Engineer: The target is a GCN5-related N-acetyltransferase from Shewanella. Its site combines an aromatic-rich helical patch with neighbouring strands and loops.

Target sequence: MNDPIELCLASKPELTAIDALEQQCFAGHCYPDFFFRQALDCWANSFWIAKNSQGIVIGYLLASTSAQADTCWILSVAVADTARGQGIGGKLISQLISALPPEVNYIHLTVAPDNPAKALYSRHGFTEYGFESDYFGESEPRVVMRYVKSAPS

Starting 79-residue minibinder: SAERAAELRREFRELQAEILRLPGGSEPAIRVFEELAAVLKELLREVDDIREIQSLLLQFVPMQVRAFGHRDAAAAYPN

Structure prediction before any mutation:
């Protein structure tokens, strides 16, 4: 029943497909293509994609390091509407977690308080860490969620 | 040039401040954000410090969210 899914790091050949997926998921509210191009320069090792068995990009997760070297931020996650119900978002989150460098101990993200994705992050070990009623300005509340990596030794 | 980059950094900051003064999701906020994106594109051509590039991208993310008023950084679908 489930189509095989390949998870790999994004590279220059996939940028056109990533931009197309962005337009499909966020129509009219997309990050511009130069943003993803520069993300490859800044965060190559935390920019994941999901491909179906035909090699089509059906999801991405972009994360960045913070000014603190031990913390990573999930900046954006997108999954194609034709690939819903296959747990792609969860697979991408699990891949980021499994591939964390030794020096990275935390993953942070922001999410609107009423966003159902909070449940997805909670299932992957994220907890609510903070809240700001005006994170992006008046009447724009956000919850900050945090994943804490288990101490390796 | 250093003078061009300094001017673009100033414009980038001023446009961010303008977006924060406008109602999120409003047509004016979206228009200012489009100008911010154009300035960012030009600024990225003038700077070559990877730490500054990273900082500019991180400042840009919340302005996109503010201007359109409905996008989270997280996945839209839990399954």
């Amino acid at each position: 029943m489930n189509d095989p899914i390949e998870l790999c790091l994004a590279s220059k050949p996939e940028l056109t497909a990533i931009d197309a997926l962005e337009q499909q998921c966020f129509a009219g509210h997309c990050y511009p293509d130069f943003f993803f191009r520069q993300a490859l320069d800044c965060w190559a090792n935390s920019f994941w994609i999901a491909k179906n068995s035909q090699g089509i990009v059906i999801g991405y997760l972009l994360a960045s390091t913070s000014a603190q070297a031990d913390t990573c931020w999930i900046l954006s996650v997108a999954v194609a509407d034709t690939a819903r119900g296959q747990g792609i978002g969860g697979k991408l989150i699990s891949q980021l977690i499994s591939a964390l460098p030794p020096e990275v101990n935390y993953i942070h993200l922001t999410v609107a308080p009423d966003n159902p994705a909070k449940a997805l992050y909670s299932r992957h070990g994220f907890t609510e860490y903070g809240f700001e009623s005006d994170y992006f300005g008046e009447s724009e509340p956000r919850v900050v969620m945090r994943y804490v990596k288990s101490a390796p030794s | 040039s250093a003078e061009r980059a300094a001017e673009l950094r100033r414009e980038f900051r001023e446009l961010q401040a303008e977006i924060l003064r406008l109602p999120g999701g409003s047509e004016p906020a979206i228009r200012v954000f489009e100008e911010l994106a154009a300035v960012l594109k030009e600024l990225l051509r003038e700077v070559d410090d990877i730490r500054e590039i990273q900082s500019l991208l991180l400042q840009f993310v919340p302005m996109q969210v503010r201007a359109f008023g409905h996008r989270d950084a997280a996945a839209a679908y839990p399954n």

Analyst: Every structure and binding effect here is a computed estimate, not a measurement. Each variant is built on the baseline, the best design so far, and compared with it.

Engineer: Do R66H and A73P favour or disfavour binding?

Analyst: They favour predicted binding, and both are kept. Binder His66 retains arginine's hydrogen bond to the backbone of target Phe136 but loses the packing. In the binder's tail, Pro73, which has no amide hydrogen, trades a backbone bond with target Val77 for contact with Leu75. Neither mutation can take sole credit.

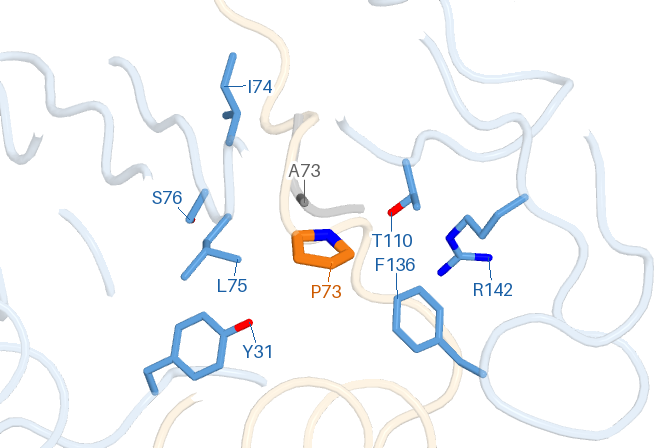
A73P near target Leu75, with the old side chain gray, the new one orange and target residues blue. In every panel, a dashed line is a polar contact in that particular model; the text counts only contacts that most of the models share.

Engineer: Is the L40V, F68T variant better, worse or tied?

Analyst: Worse, by prediction. Binder Val40 still touches target Phe34, while Thr68 hydrogen-bonds to target His29 but loses phenylalanine's contact with Gly28. The new bond may not repay the lost nonpolar surface.

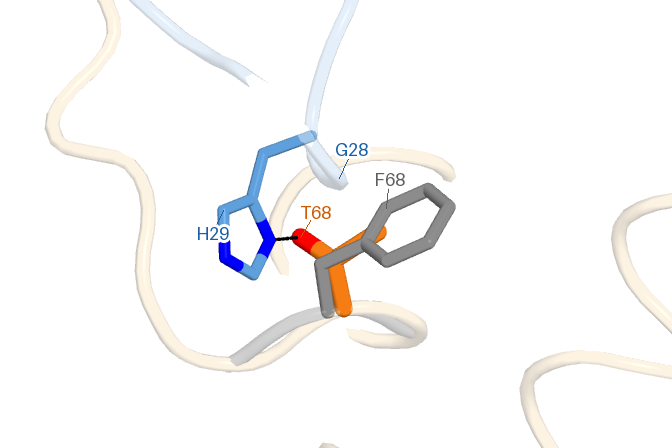
F68T beside target Gly28 and His29.

Engineer: Would V65A with D72E make a stronger or weaker candidate?

Analyst: Stronger, the prediction suggests, so both carry forward. Binder Ala65 still rests on target Phe136. Glu72 gives up aspartate's hydrogen bond to target Asn115 and forms a salt bridge with Arg142, plausibly through its longer reach. Binder His66 also gains a bond to target Glu140.

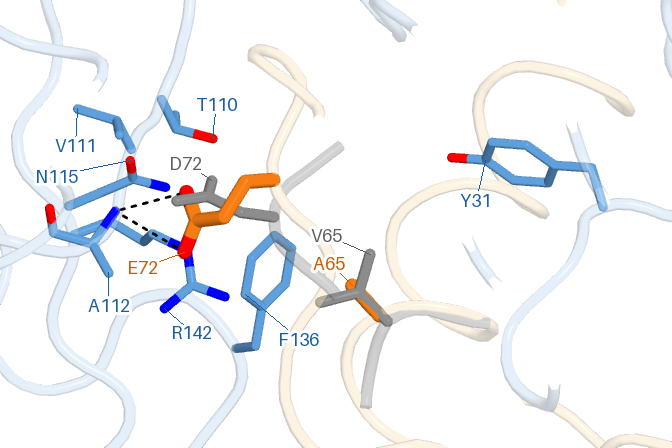
D72E and V65A with target Asn115, Phe136 and Arg142.

Engineer: If we make L44Q, L57G and H70Q, do we lose affinity?

Analyst: Yes, predicted affinity falls sharply, and the binder has no reliable placement. In the baseline, Leu44 covers target Phe34 and Gln38, Leu57 meets target Phe35, Gln38 and Trp43, and His70 bonds to target Arg142. Removing two leucines probably strips the aromatic patch of its partners, and glycine may loosen the helix.

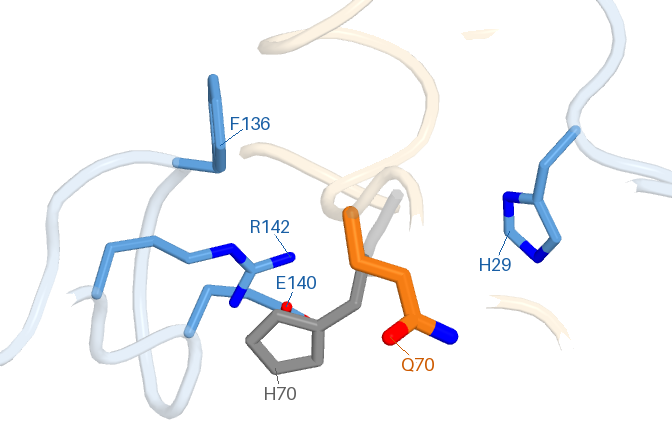
H70Q near target Glu140 and Arg142.

Engineer: Predict the consequence of I50Y, L58I and P73V for target engagement.

Analyst: Probably much weaker engagement. Binder Tyr50 gains a bond to the backbone of target Cys42 but loses contact with Asp41. Ile58 keeps leucine's partners, while Val73 leaves target Ile74 and Thr110 to lean on Val77. Binder Gln54 loses its bond to target Trp43, perhaps disturbed by the bulky tyrosine one turn away.

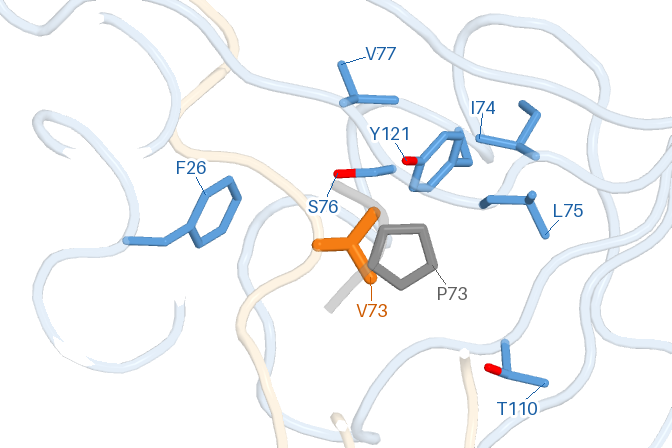
P73V among target Ile74, Val77 and Thr110.

Engineer: What's the verdict on Q64M?

Analyst: Favourable: modelled binding improves, and it joins the baseline. Binder Met64, in the third helix, loses glutamine's bond to the backbone of target His29 but stays against Tyr31. A flexible nonpolar side chain apparently suits that ring well enough to outweigh the bond.

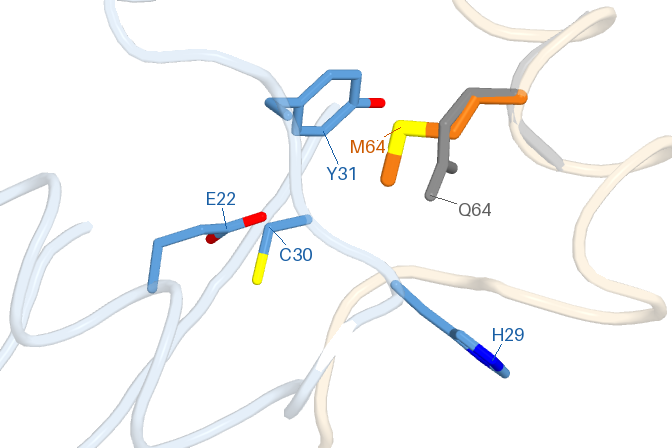
Q64M beside target His29 and Tyr31.

Engineer: Do L20F and I53G favour or disfavour binding?

Analyst: They strongly disfavour predicted binding, leaving no trustworthy bound arrangement. Binder Leu20 only grazes target Phe136, whereas Ile53 sits against target Gln38 and Cys42. Glycine would remove that packing and could weaken the helix, though Phe20 may contribute.

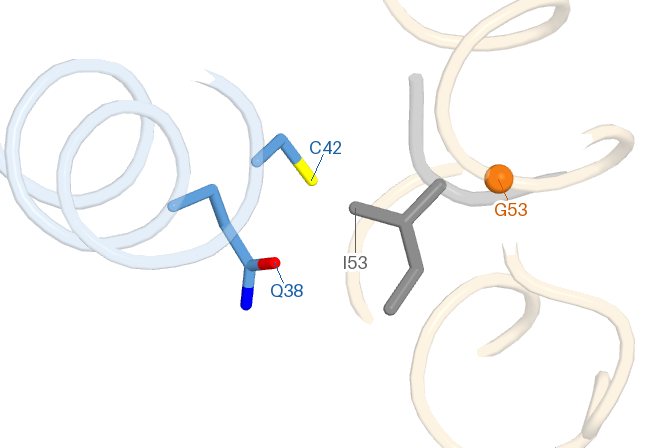
I53G with target Gln38 and Cys42.

Engineer: Tag I50T with L57V: better, worse or tie.

Analyst: Far worse in the prediction, with the complex uncertain. Binder Ile50 normally meets target Asp41 and Cys42, and Leu57 reaches target Phe35 and Trp43. Shorter, beta-branched replacements probably fill those spaces poorly and suit a helix less.

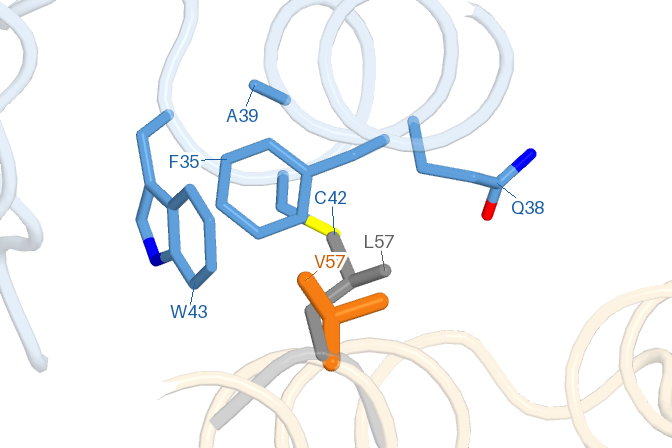
L57V among target Phe35, Gln38 and Trp43.

Engineer: Is L40I with L57T a stronger or weaker candidate?

Analyst: Much weaker, as computed, with no dependable docking. Ile40 reshapes the binder's contact with target Phe34, and Thr57 brings a hydroxyl to an aromatic patch. All three variants replacing binder Leu57 lose their footing, which implicates it, although none changes it alone.

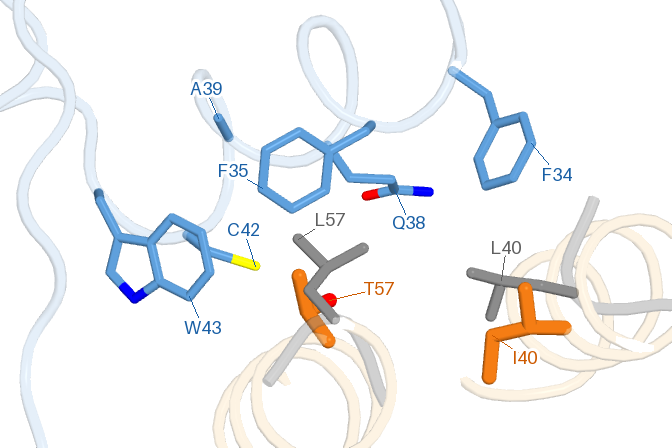
L57T and L40I near target Phe34, Phe35 and Trp43.

Engineer: Do F60Y and A74L cost us affinity?

Analyst: Yes, expected affinity drops steeply. Binder Tyr60 keeps phenylalanine's contacts with target Tyr31, Pro32 and Phe35. Leu74 reaches target Ala117 and Tyr121, where alanine merely brushes Val77. These contacts don't explain the drop.

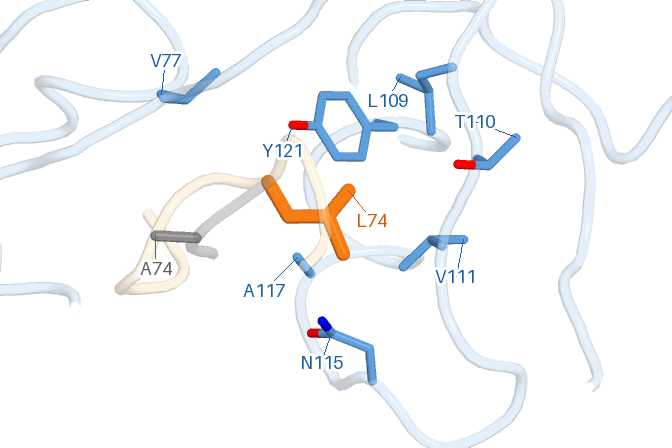
A74L near target Val77, Ala117 and Tyr121.

Engineer: What should R71K do to engagement?

Analyst: Weaken it, according to the prediction. Binder Lys71 preserves the salt bridge with target Glu22 and the packing against Phe26 and Tyr31, but loses hydrogen bonds to Ser76 and the His29 backbone. This pocket seems to reward arginine's multiple donors as well as its charge.

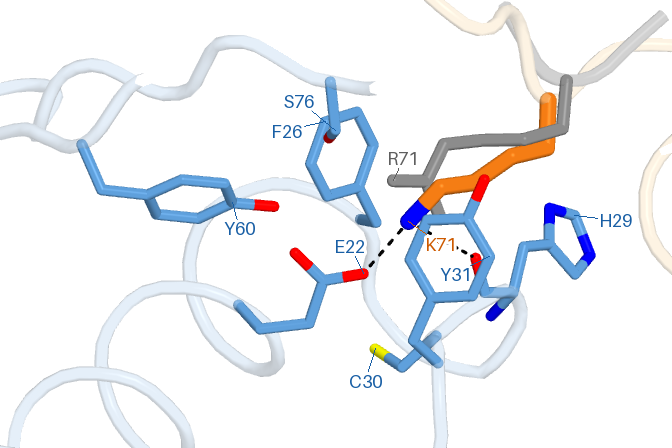
R71K with target Glu22, His29 and Ser76.

Engineer: And the verdict on R71K with Y77F?

Analyst: Unfavourable, with weaker modelled binding. Binder Lys71 again lacks those bonds. Phe77 packs against target Pro116 and Ala117 in place of Arg84, which its backbone now bonds to. That apparently fails to compensate.

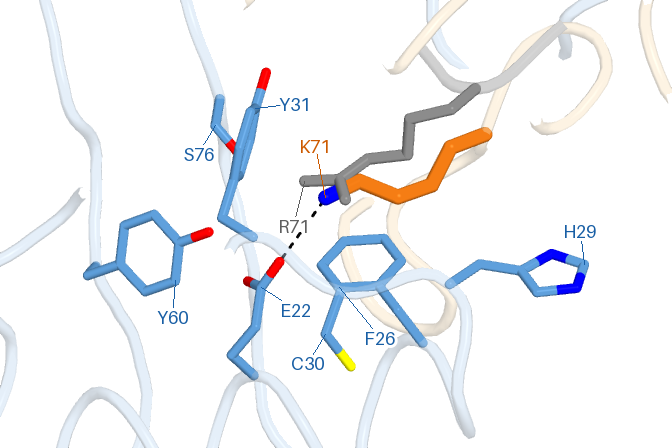
R71K near target Glu22, Phe26 and His29.

Engineer: Do I50M and R71D help or hinder binding?

Analyst: They greatly hinder predicted binding. Binder Met50 keeps isoleucine's partners, but Asp71 holds none of arginine's, and Gln54 loses its bond to target Trp43. Repulsion from target Glu22 is a likely contributor.

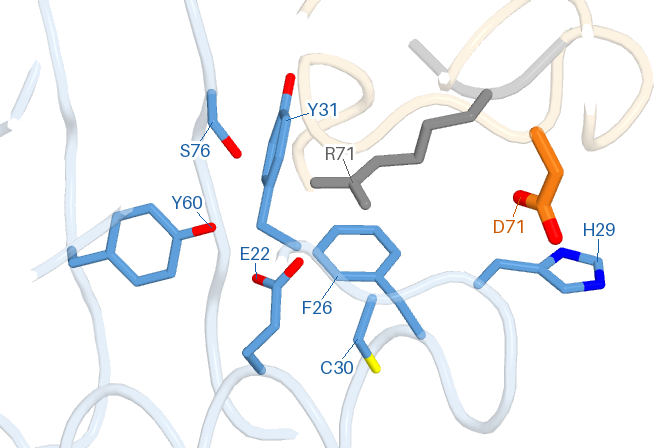
R71D with target Glu22, Phe26 and Tyr31.

Engineer: Better, worse or tie for R71P with Y77P?

Analyst: Worse, as modelled. Binder Pro71 only skims target Phe26, while Pro77 touches target Val77 instead of Arg84. Proline supplies neither arginine's charge nor its donors, which plausibly accounts for the loss.

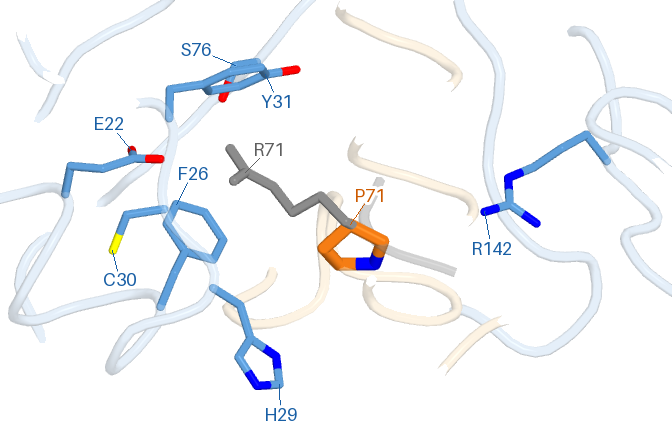
R71P beside target Glu22 and Phe26.

Engineer: Would H70R with E72G be stronger or weaker?

Analyst: Stronger, by prediction, and this becomes the baseline. Binder Arg70 takes over the pocket from Arg71, pairing with target Glu22, lying against Phe26 and bonding to the His29 backbone. Like histidine, it bonds to target Arg142, now through its own backbone. Binder Arg71 moves to target Ala112 and Asn115. Gly72 gives up the salt bridge with target Arg142, but its flexibility may permit this rearrangement.

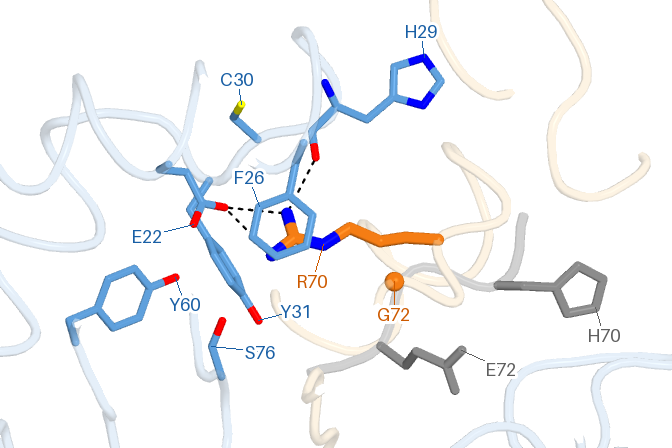
H70R and E72G with target Glu22, Phe26 and His29.

Engineer: If we make R71N and P73K, does affinity fall?

Analyst: Yes, computed affinity falls, and the binder shifts. Its Asn71 loses arginine's contacts with target Ala112 and Asn115, while Lys73 meets target Phe26, where proline just grazes Val77. Either mutation could unsettle the tail.

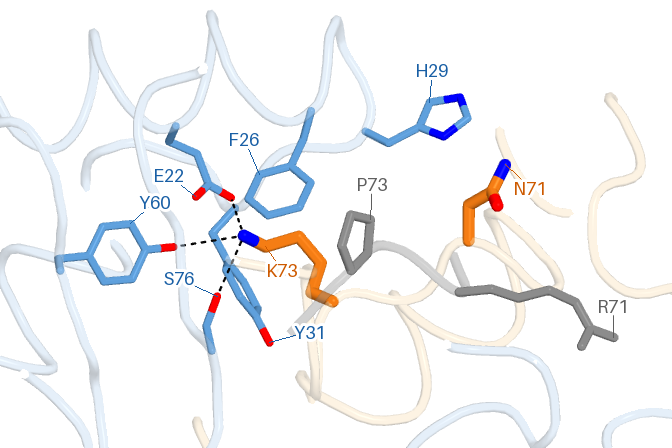
P73K and R71N near target Glu22 and Phe26, with the old binder laid onto the new pose.

Engineer: Predict engagement for R71K, A75S and P78V.

Analyst: Probably stronger engagement, and all three stay. Binder Lys71 adds a backbone bond with target Ala112. Ser75 meets target Trp73, replacing faint contacts with Val77 and Thr110. Binder Val78, like proline, makes no lasting contact. Lysine is presumably acceptable now because Arg70 fills the pocket, though its own contribution isn't isolated.

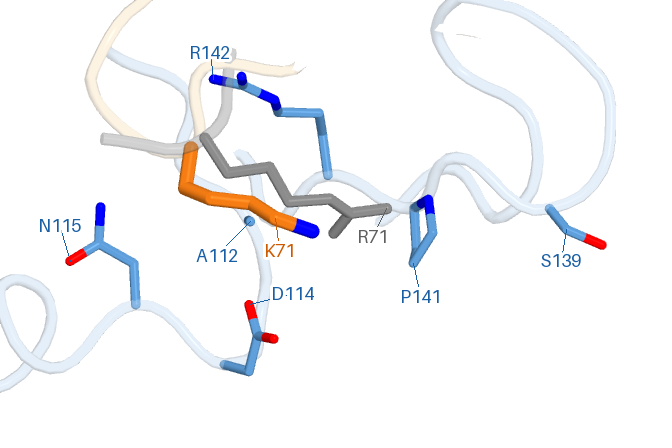
R71K beside target Ala112 and Asn115.

Engineer: What's the verdict on L44H with R70L?

Analyst: Very unfavourable, with far weaker predicted binding and a displaced binder. Its His44 loses leucine's contact with target Phe34. Leu70 loses the salt bridge to target Glu22, the Phe26 packing and the His29 hydrogen bond. Both regions probably suffer.

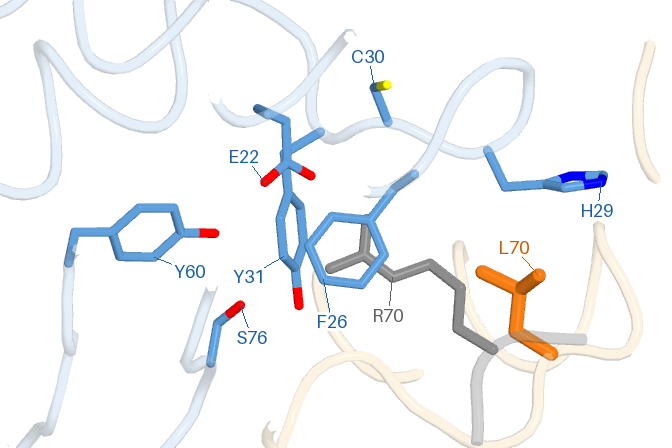
R70L near target Glu22, Phe26 and His29.

Engineer: Which design is best overall?

Analyst: The one carrying Q64M, V65A, R66H, H70R, R71K, D72G, A73P, A75S and P78V. It is predicted to bind far better than the start, with a confidently modelled interface.

Final sequence: SAERAAELRREFRELQAEILRLPGGSEPAIRVFEELAAVLKELLREVDDIREIQSLLLQFVPMMAHAFGRKGPASAYVN

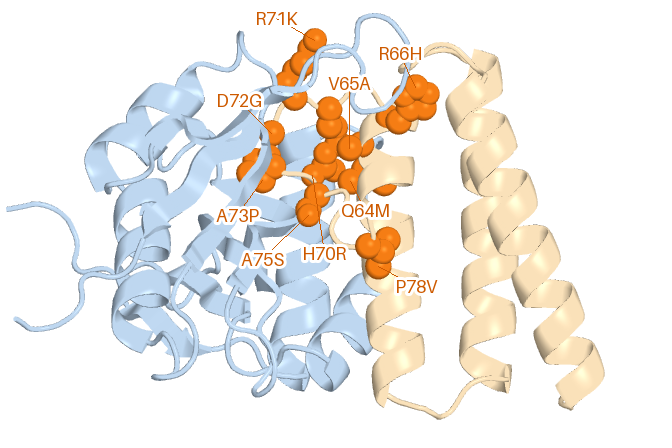
The final complex, with the target pale blue, the binder pale orange and side chains that differ from the start as orange spheres.

Engineer: What does this target want from a binder?

Analyst: The predictions favour a nonpolar helical face, with binder Leu40, Leu44, Ile50, Ile53 and Leu57 covering target Phe34, Phe35, Gln38, Cys42 and Trp43. Binder Phe60 and Met64 extend it over target Tyr31, while Ala65 and His66 meet target Phe136.

They also favour a tail arginine beside target Glu22 and Phe26. The best design supplies it from position 70, followed by Lys71, Gly72 and Pro73, a stretch that makes backbone bonds to target Ala112, Asn115 and Arg142.

They argue against replacing the pocket arginine, even with lysine, and against shrinking the helical hydrophobes or making them polar, though that last lesson rests on combined mutations.